# Nanobody variants against a Eubacteriales toxin-antitoxin protein

The target, a cytotoxic translational repressor of a Eubacteriales toxin-antitoxin stability system: MRFVTTEKFERSFNRLSNQHALAVEKAIRMLTENTKHPSLRVKRVKGTKDIWEASATRSLRITFRFLAPDLIQLRNVGTHEQVFRPPY

The starting nanobody: EVQLVESGGGLVQPGGSLTLSCAASGSTSGIRLMAWYRQAPGKKRELVAGIRTNGRTLPMDSVKGRFTISRDNAKNSVYLQMNSLRAEDTAVYYCAAHNHVLAAAEPDYWGQGTLVTVSS

Structure prediction before any mutation:
């Protein structure tokens, strides 16, 4: 599984603490190995056609979409309130 | 295209210090993360330290605060200050660059490597 990032994802990632950035890096590594990994709690965002979320920690979420079967676009990262607003 | 050229490797005694340098040239405006990896004989290549264009370093527990990464944006260069060197630090050290902020994926560019030998 390959990935690309949006500018929004990059800005949001750069605002994370070092500890949270490490947790997000771990979650993305797991996501690229297995999108069905239970700890990621991957699910589609309600009210969207193609936006998905994964959990990096109890409070941190990563939003993404599939651009191709082997390519995901990482869209945003942050707390629930920070990421669960359009365009996700 | 990006070219990465490492320098500063060599032979050093245990407890000694070295500074590695990596100069980036070519189409460098897309680089978001530069990093040092190392590969000891018979081992997998491992990430040692990283630094993003915003200056945030990627903390690596494997070197336990003995190594410090820094960057000079004007020179498109990164440096790895290695202190309190041990025999286990003996490896080929590679500079790498990513077109994104995440270390979780393979680097987009690699240098040729510089050998560091820690021996009496």
């Amino acid at each position: 599984m390959r990935f690309v990032t949006t500018e929004k994802f990059e800005r949001s990632f750069n605002r994370l603490s070092n500890q949270h950035a490490l947790a997000v890096e771990k979650a993305i590594r797991m996501l690229t190995e297995n999108t069905k990994h239970p700890s990621l709690r991957v699910k589609r965002v309600k009210g969207t056609k193609d936006i998905w979320e994964a959990s990096a920690t109890r409070s941190l979420r990563i939003t993404f979409r599939f651009l191709a079967p082997d390519l995901i676009q990482l869209r945003n990262v942050g707390t629930h309130e920070q990421v669960f607003r359009p365009p996700y | 295209e990006v070219q990465l050229v490492e320098s500063g490797g060599g032979l050093v005694q245990p407890g000694g210090s070295l500074t590695l340098s990596c100069a980036a040239s070519g189409s460098t405006s897309g680089i978001r993360l530069m990093a040092w990896y190392r590969q000891a004989p018979g081992k997998k290549r491992e990430l040692v330290a990283g630094i993003r264009t915003n200056g945030r370093t990627l903390p690596m527990d494997s070197v336990k605060g003995r190594f410090t990464i820094s960057r000079d944006n004007a020179k498109n260069s990164v440096y790895l200050q290695m202190n309190s060197l041990r025999a286990e630090d003996t490896a080929v050290y590679y500079c790498a660059a990513h077109n994104h902020v995440l270390a979780a994926a393979e680097p987009d560019y690699w240098g040729q490597g510089t050998l560091v030998t820690v021996s009496s």

The site was a mostly helical surface where the target's hydrophobic Phe3, Phe9, Phe13 and Ile28 lay alongside the acidic Glu10 and Glu25. The binder's CDR3 loop set Leu102 against the hydrophobic patch and hydrogen-bonded to both glutamates through its backbone. Arg32 in CDR1 formed a salt bridge with target Glu10, and Arg52 in CDR2 formed another with target Glu25. Numbering is sequential along each chain, without an antibody scheme.

All structures and binding effects here were computed rather than measured. Each mutant was built on, and compared with, the best design so far: the incumbent.

1. p.Arg52Thr + p.Pro59Val + p.Ala103Trp vs. the incumbent: predicted weaker. Binder Arg52 had rested against target Phe13 while pairing with Glu25, which also bonded to the backbone of binder Ala103. Threonine lacks arginine's reach and charge, and tryptophan needs far more room than alanine, but the mutant could not be placed reliably, so the cause stayed open.

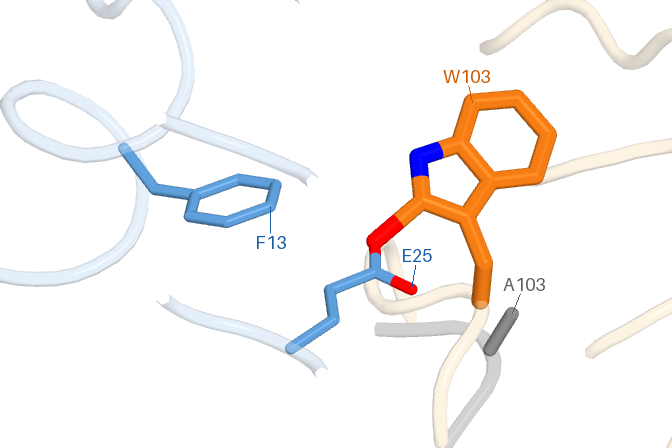
p.Ala103Trp with target Phe13 and Glu25, showing the old side chain in gray, the new one in orange and target residues in blue. These views use one predicted model apiece and draw its polar contacts as dashes; some don't hold up in repeat predictions, and the text doesn't count them.

2. p.His100Asn was evaluated for its effect on binding, and the prediction was favorable. Histidine in CDR3 had leaned on target Phe3, whereas asparagine only grazed Phe3 and Thr5. Binder Ala104 now reached target Phe3 and binder Leu58 met target Leu22, although binder Arg56 lost its bond to the target's Phe13 backbone. The smaller residue may have let its neighbors settle closer. This mutant became the incumbent.

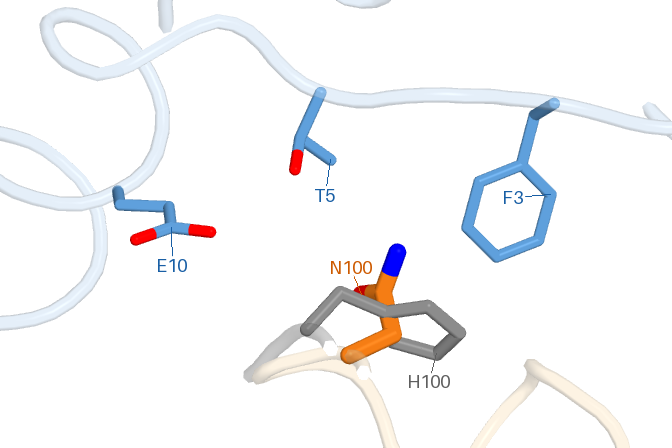
p.His100Asn with target Phe3, Thr5 and Glu10.

3. The modelled interface after p.Arg52Lys + p.Leu58Phe + p.Val101Phe was plausibly as stable as before. Lysine preserved the salt bridge to target Glu25, binder Phe58 stayed against target Leu22, and binder Phe101 extended to target Phe9. New hydrogen bonds to the target backbone also appeared, but the additions brought no clear benefit, and the incumbent stayed.

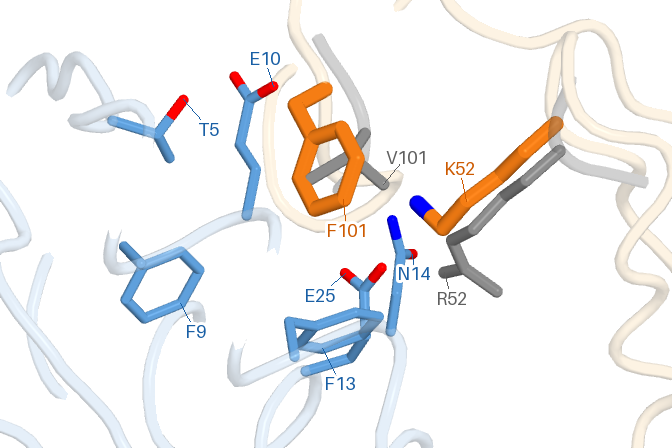
p.Val101Phe + p.Arg52Lys with target Phe9, Glu10, Phe13 and Glu25.

4. The predicted effect of p.Arg52Lys + p.Pro59Tyr on binding was strongly negative. This time lysine made no salt bridge to target Glu25 and only brushed Phe13 and Asn14. Tyrosine, like the CDR2 proline it replaced, hardly reached target Leu22. Since lysine had held its contacts in the previous mutant, its fit seemed to depend on the accompanying changes.

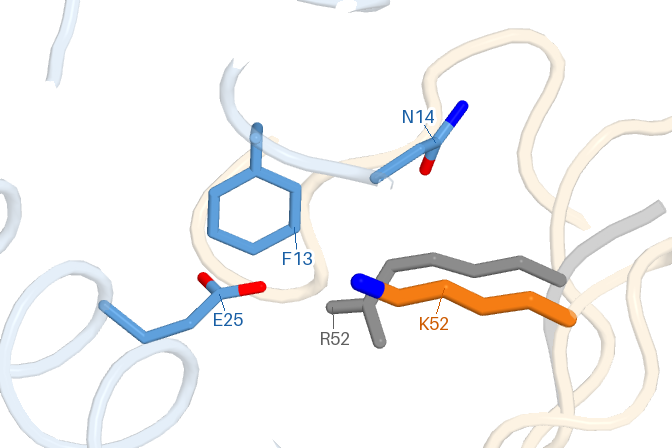
p.Arg52Lys with target Phe13, Asn14 and Glu25.

5. p.Arg52Lys + p.Arg56Thr vs. the incumbent: predicted much weaker. Lysine stayed on target Phe13 but traded the Glu25 salt bridge for a hydrogen bond to Asn14. Binder Arg56 had bonded to the backbone of target Asn14 and Leu16 and lain against Asn18. Threonine merely skimmed Asn18, probably being too short to reach that backbone.

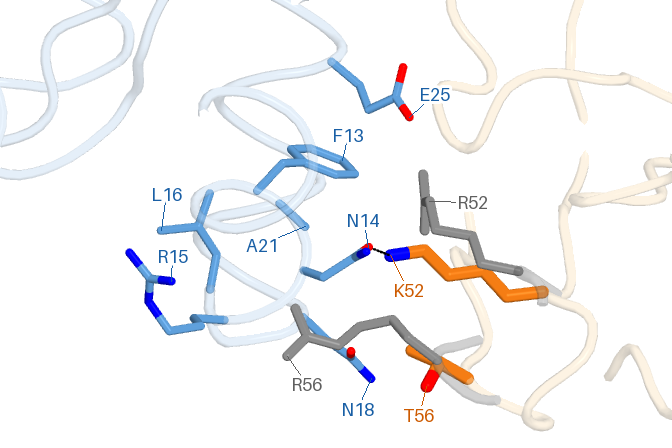
p.Arg56Thr + p.Arg52Lys with target Phe13, Asn14, Leu16, Asn18 and Glu25.

6. p.Arg56Lys + p.Leu58Val was evaluated for binding, and the computed call was favorable. Lysine, long and positive like arginine, kept the bonds to the backbone of target Asn14 and Leu16 while giving up the packing against Asn18. Valine drew back from target Leu22, and binder Pro59 packed there instead. CDR2 may have sat more comfortably, though neither change was tested alone. Both were carried forward.

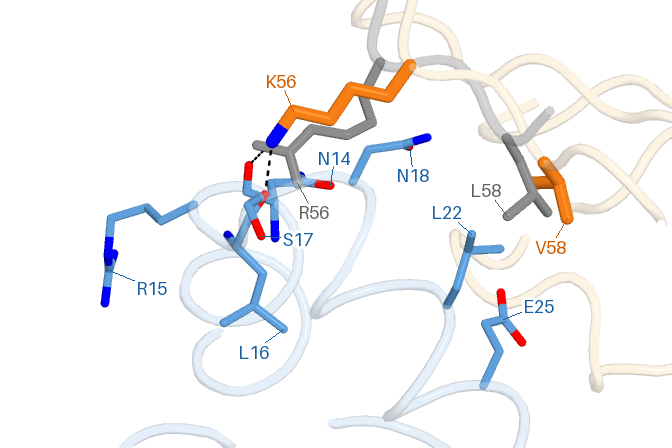
p.Arg56Lys + p.Leu58Val with target Asn14, Leu16, Asn18 and Leu22.

7. The modelled interface after p.Asn100His + p.Ala103Trp + p.Ala104Ile was plausibly far less stable. Histidine lost the hydrogen bond that the incumbent's Asn100 made to target Thr5. Tryptophan added packing against target Glu25, but isoleucine left target Phe3, and its backbone bond moved from Glu25 to Arg29. Bulk in place of the alanines may have displaced this part of CDR3.

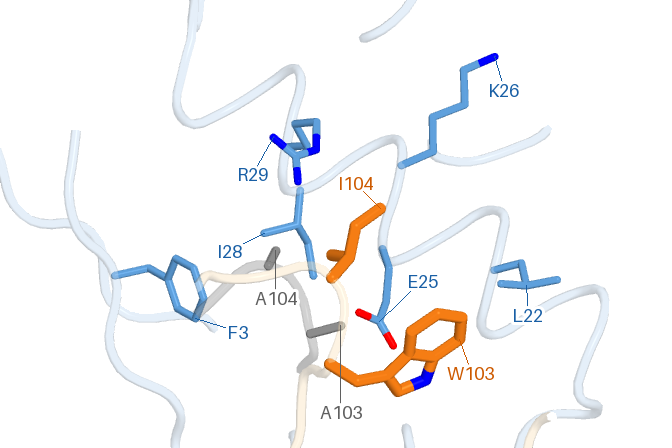
p.Ala104Ile + p.Ala103Trp with target Phe3, Glu25, Ile28 and Arg29.

8. The expected effect of p.Arg52Pro + p.Lys56Arg on binding was strongly negative. Proline kept neither the packing against target Phe13 nor the Glu25 salt bridge, and its constrained backbone may have distorted CDR2. The restored binder Arg56 engaged target Asn18 instead of the Asn14 and Leu16 backbone that lysine had held.

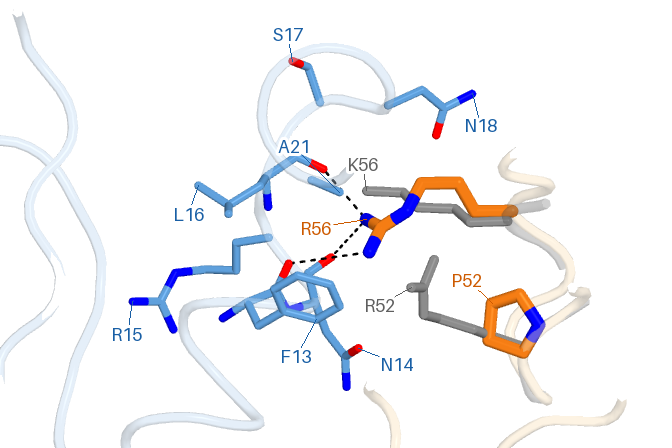
p.Lys56Arg + p.Arg52Pro with target Phe13, Asn14, Leu16 and Asn18.

9. p.Leu102Lys + p.Ala105Met vs. the incumbent: predicted much weaker. Binder Leu102 had nestled among target Phe3, Phe9, Phe13, Glu25 and Ile28, with binder Ala105 also against Phe3. No trustworthy arrangement emerged for the mutant. Burying a charge among hydrophobic side chains was a likely cost, although the larger methionine could have contributed.

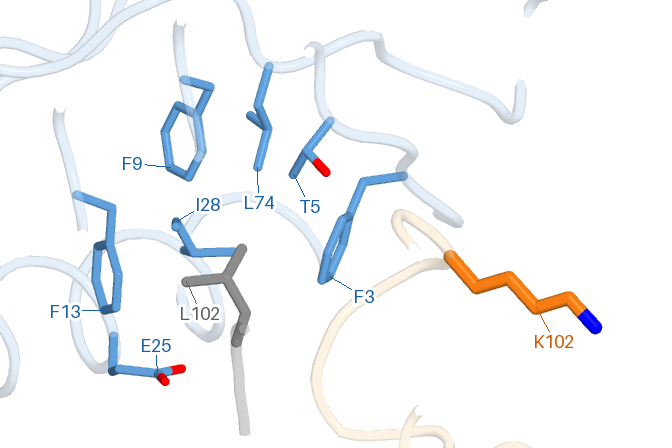
p.Leu102Lys laid onto the earlier design's pose, with target Phe3, Phe9, Phe13, Ile28 and Leu74.

10. p.Asn100Thr + p.Val101Leu + p.Leu102Trp was assessed for binding, and the prediction was strongly unfavorable. Tryptophan still occupied the hydrophobic patch and bonded to target Thr5, but threonine lost its hold on Thr5 and binder Leu101 missed target Phe13. The backbone bonds from binder Ala103 and Ala104 to target Glu25 disappeared, suggesting that the enlarged loop no longer seated closely.

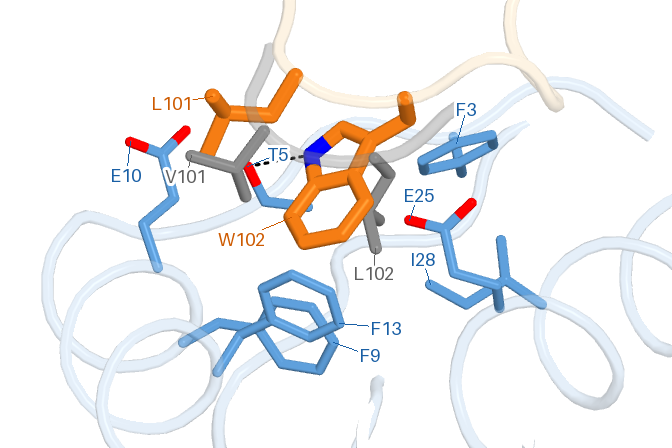
p.Leu102Trp + p.Val101Leu with target Phe3, Thr5, Glu10, Phe13 and Glu25.

11. After p.Leu33Tyr + p.Asn100His + p.Val101Phe, the interface was predicted to be far less stable. Position 33 in CDR1 made no lasting target contact with either side chain. Histidine again forfeited the bond to target Thr5, while phenylalanine kept valine's packing on target Glu10 and Phe13 and added Asn14. These modest shifts did not explain so large a drop.

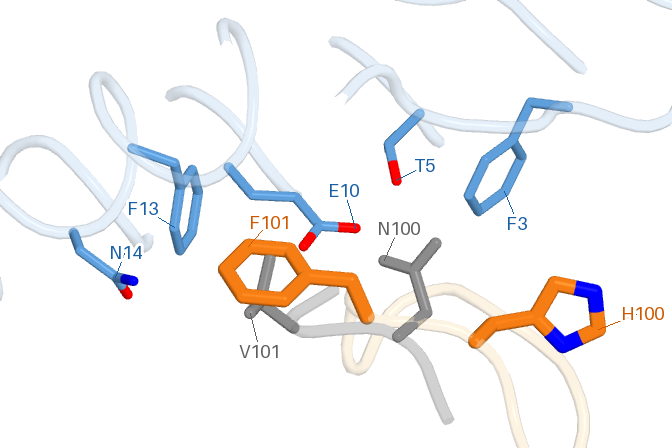
p.Val101Phe + p.Asn100His with target Phe3, Thr5, Glu10, Phe13 and Asn14.

12. The computed effect of p.Arg52Tyr + p.Asn54Arg on binding was strongly negative. Tyrosine removed the charge that had paired with target Glu25, and arginine put a long side chain where binder Asn54 had lightly touched target Asn14. The modelled complex was too uncertain to show what either new residue did.

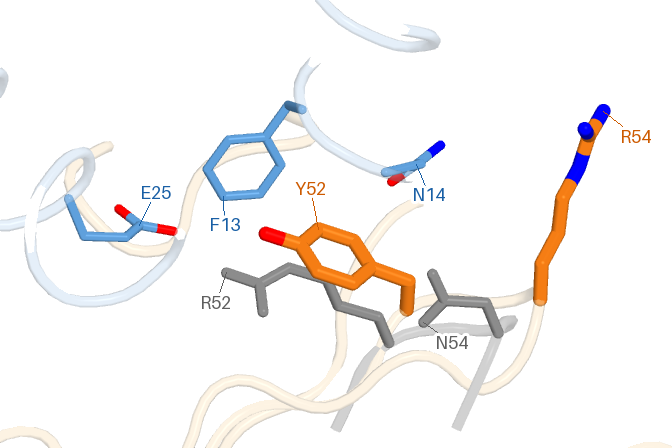
p.Arg52Tyr + p.Asn54Arg with target Phe13, Asn14 and Glu25.

13. p.Arg52Trp vs. the incumbent: predicted weaker. Tryptophan stayed against target Phe13 but could not form the Glu25 salt bridge. Binder Asn54 took over from Lys56 in bonding to the target's Asn14 backbone, and binder Val58 settled against target Asn18 and Leu22. Meanwhile, binder Pro59 lost its packing and Asn100 its hydrogen bond. In this background, the gains apparently fell short of the losses.

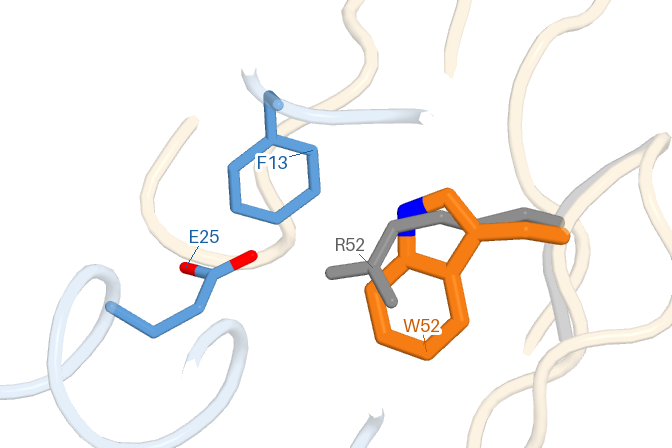
p.Arg52Trp with target Phe13 and Glu25.

14. p.Arg32Lys + p.Ala105Asp was evaluated for binding, and the modelled result was unfavorable. Lysine maintained the salt bridge to target Glu10, and aspartate added one to target Arg2. However, binder Asn100 lost its bond to target Thr5 and binder Ala104 came off target Phe3. A charge beside that aromatic ring may have cost more than the new pairing returned.

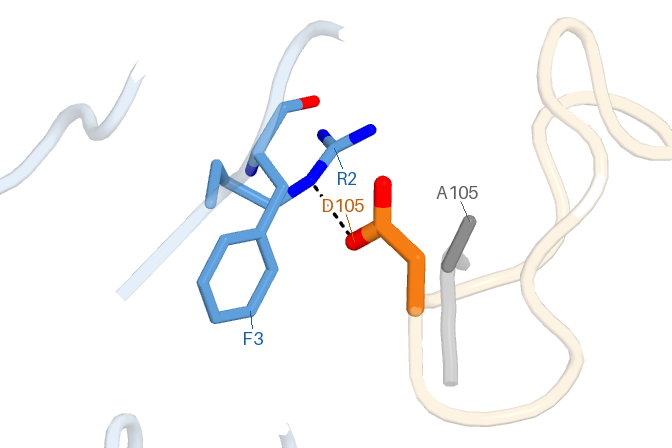
p.Ala105Asp with target Arg2 and Phe3.

15. The modelled interface after p.Arg52Phe + p.Ala104Asn was plausibly far less stable. Both original residues had engaged target Glu25, arginine by charge and alanine through its backbone, and the alanine had also fitted against target Phe3 and Arg29. Lost charge or added polar bulk could have mattered, but there was no dependable structure to check.

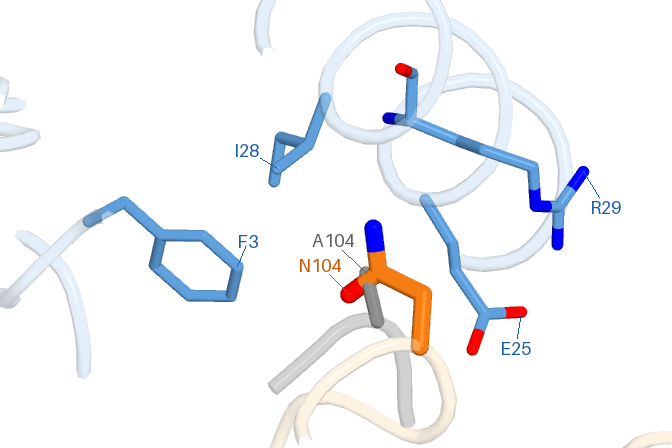
p.Ala104Asn with target Phe3, Glu25, Ile28 and Arg29.

16. The predicted effect of p.Arg52Trp + p.Lys56Arg + p.Glu106Pro on binding was positive. Tryptophan only grazed target Phe13 and Glu25, but binder Arg56 bonded to target Asn18 and the Phe13 and Leu16 backbone, and lay against Asn18 and Ala21. Binder Asn54 also gripped target Asn14. Position 106 had no stable target contact before or after, though proline may have stiffened CDR3. Tryptophan alone had fared worse, so the benefit appeared to need one or both companions. All three were kept.

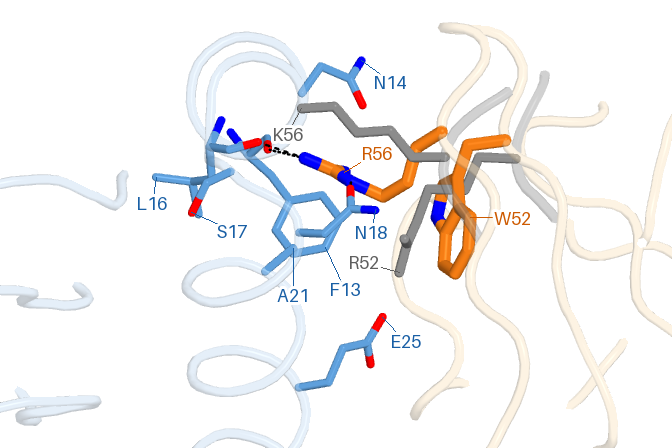
p.Lys56Arg + p.Arg52Trp with target Phe13, Leu16, Asn18, Ala21 and Glu25.

That mutant was the best overall, with a confidently modelled interface and predicted binding far better than the start's. It carried p.Arg52Trp + p.Leu58Val + p.His100Asn + p.Glu106Pro, with position 56 back at arginine.

The final sequence: EVQLVESGGGLVQPGGSLTLSCAASGSTSGIRLMAWYRQAPGKKRELVAGIWTNGRTVPMDSVKGRFTISRDNAKNSVYLQMNSLRAEDTAVYYCAAHNNVLAAAPPDYWGQGTLVTVSS

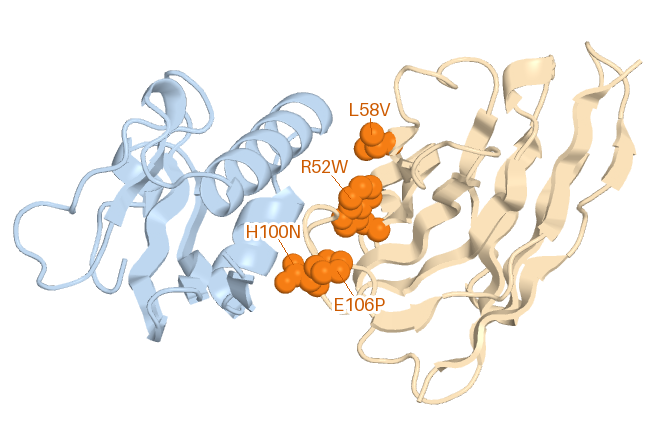
The whole final complex, with the target in pale blue, the binder in pale orange and side chains that differ from the start as orange spheres.

Against this target, the predictions favor a compact, hydrophobic CDR3: leucine at 102 on the target's Phe3, Phe9, Phe13 and Ile28, valine at 101, and alanines at 103 to 105, with the loop backbone bonding to target Glu25. They prefer asparagine to histidine at binder position 100. Mutants that put charge or bulk at 102 to 105 all fared worse, though each carried several changes.

Around that core, the favored binders have a positive residue at 32 for target Glu10, a long, positive hydrogen-bond donor at 56 for the target backbone from Phe13 to Leu16, and a hydrophobic residue at 58 near target Leu22. Binder Asn54 suits target Asn14. Binder position 52 calls for caution: most replacements of arginine came in poorer mutants, and tryptophan was favored only alongside Arg56 and Pro106. The predictions also argue against adding a ring or salt bridge at the expense of CDR3's close fit.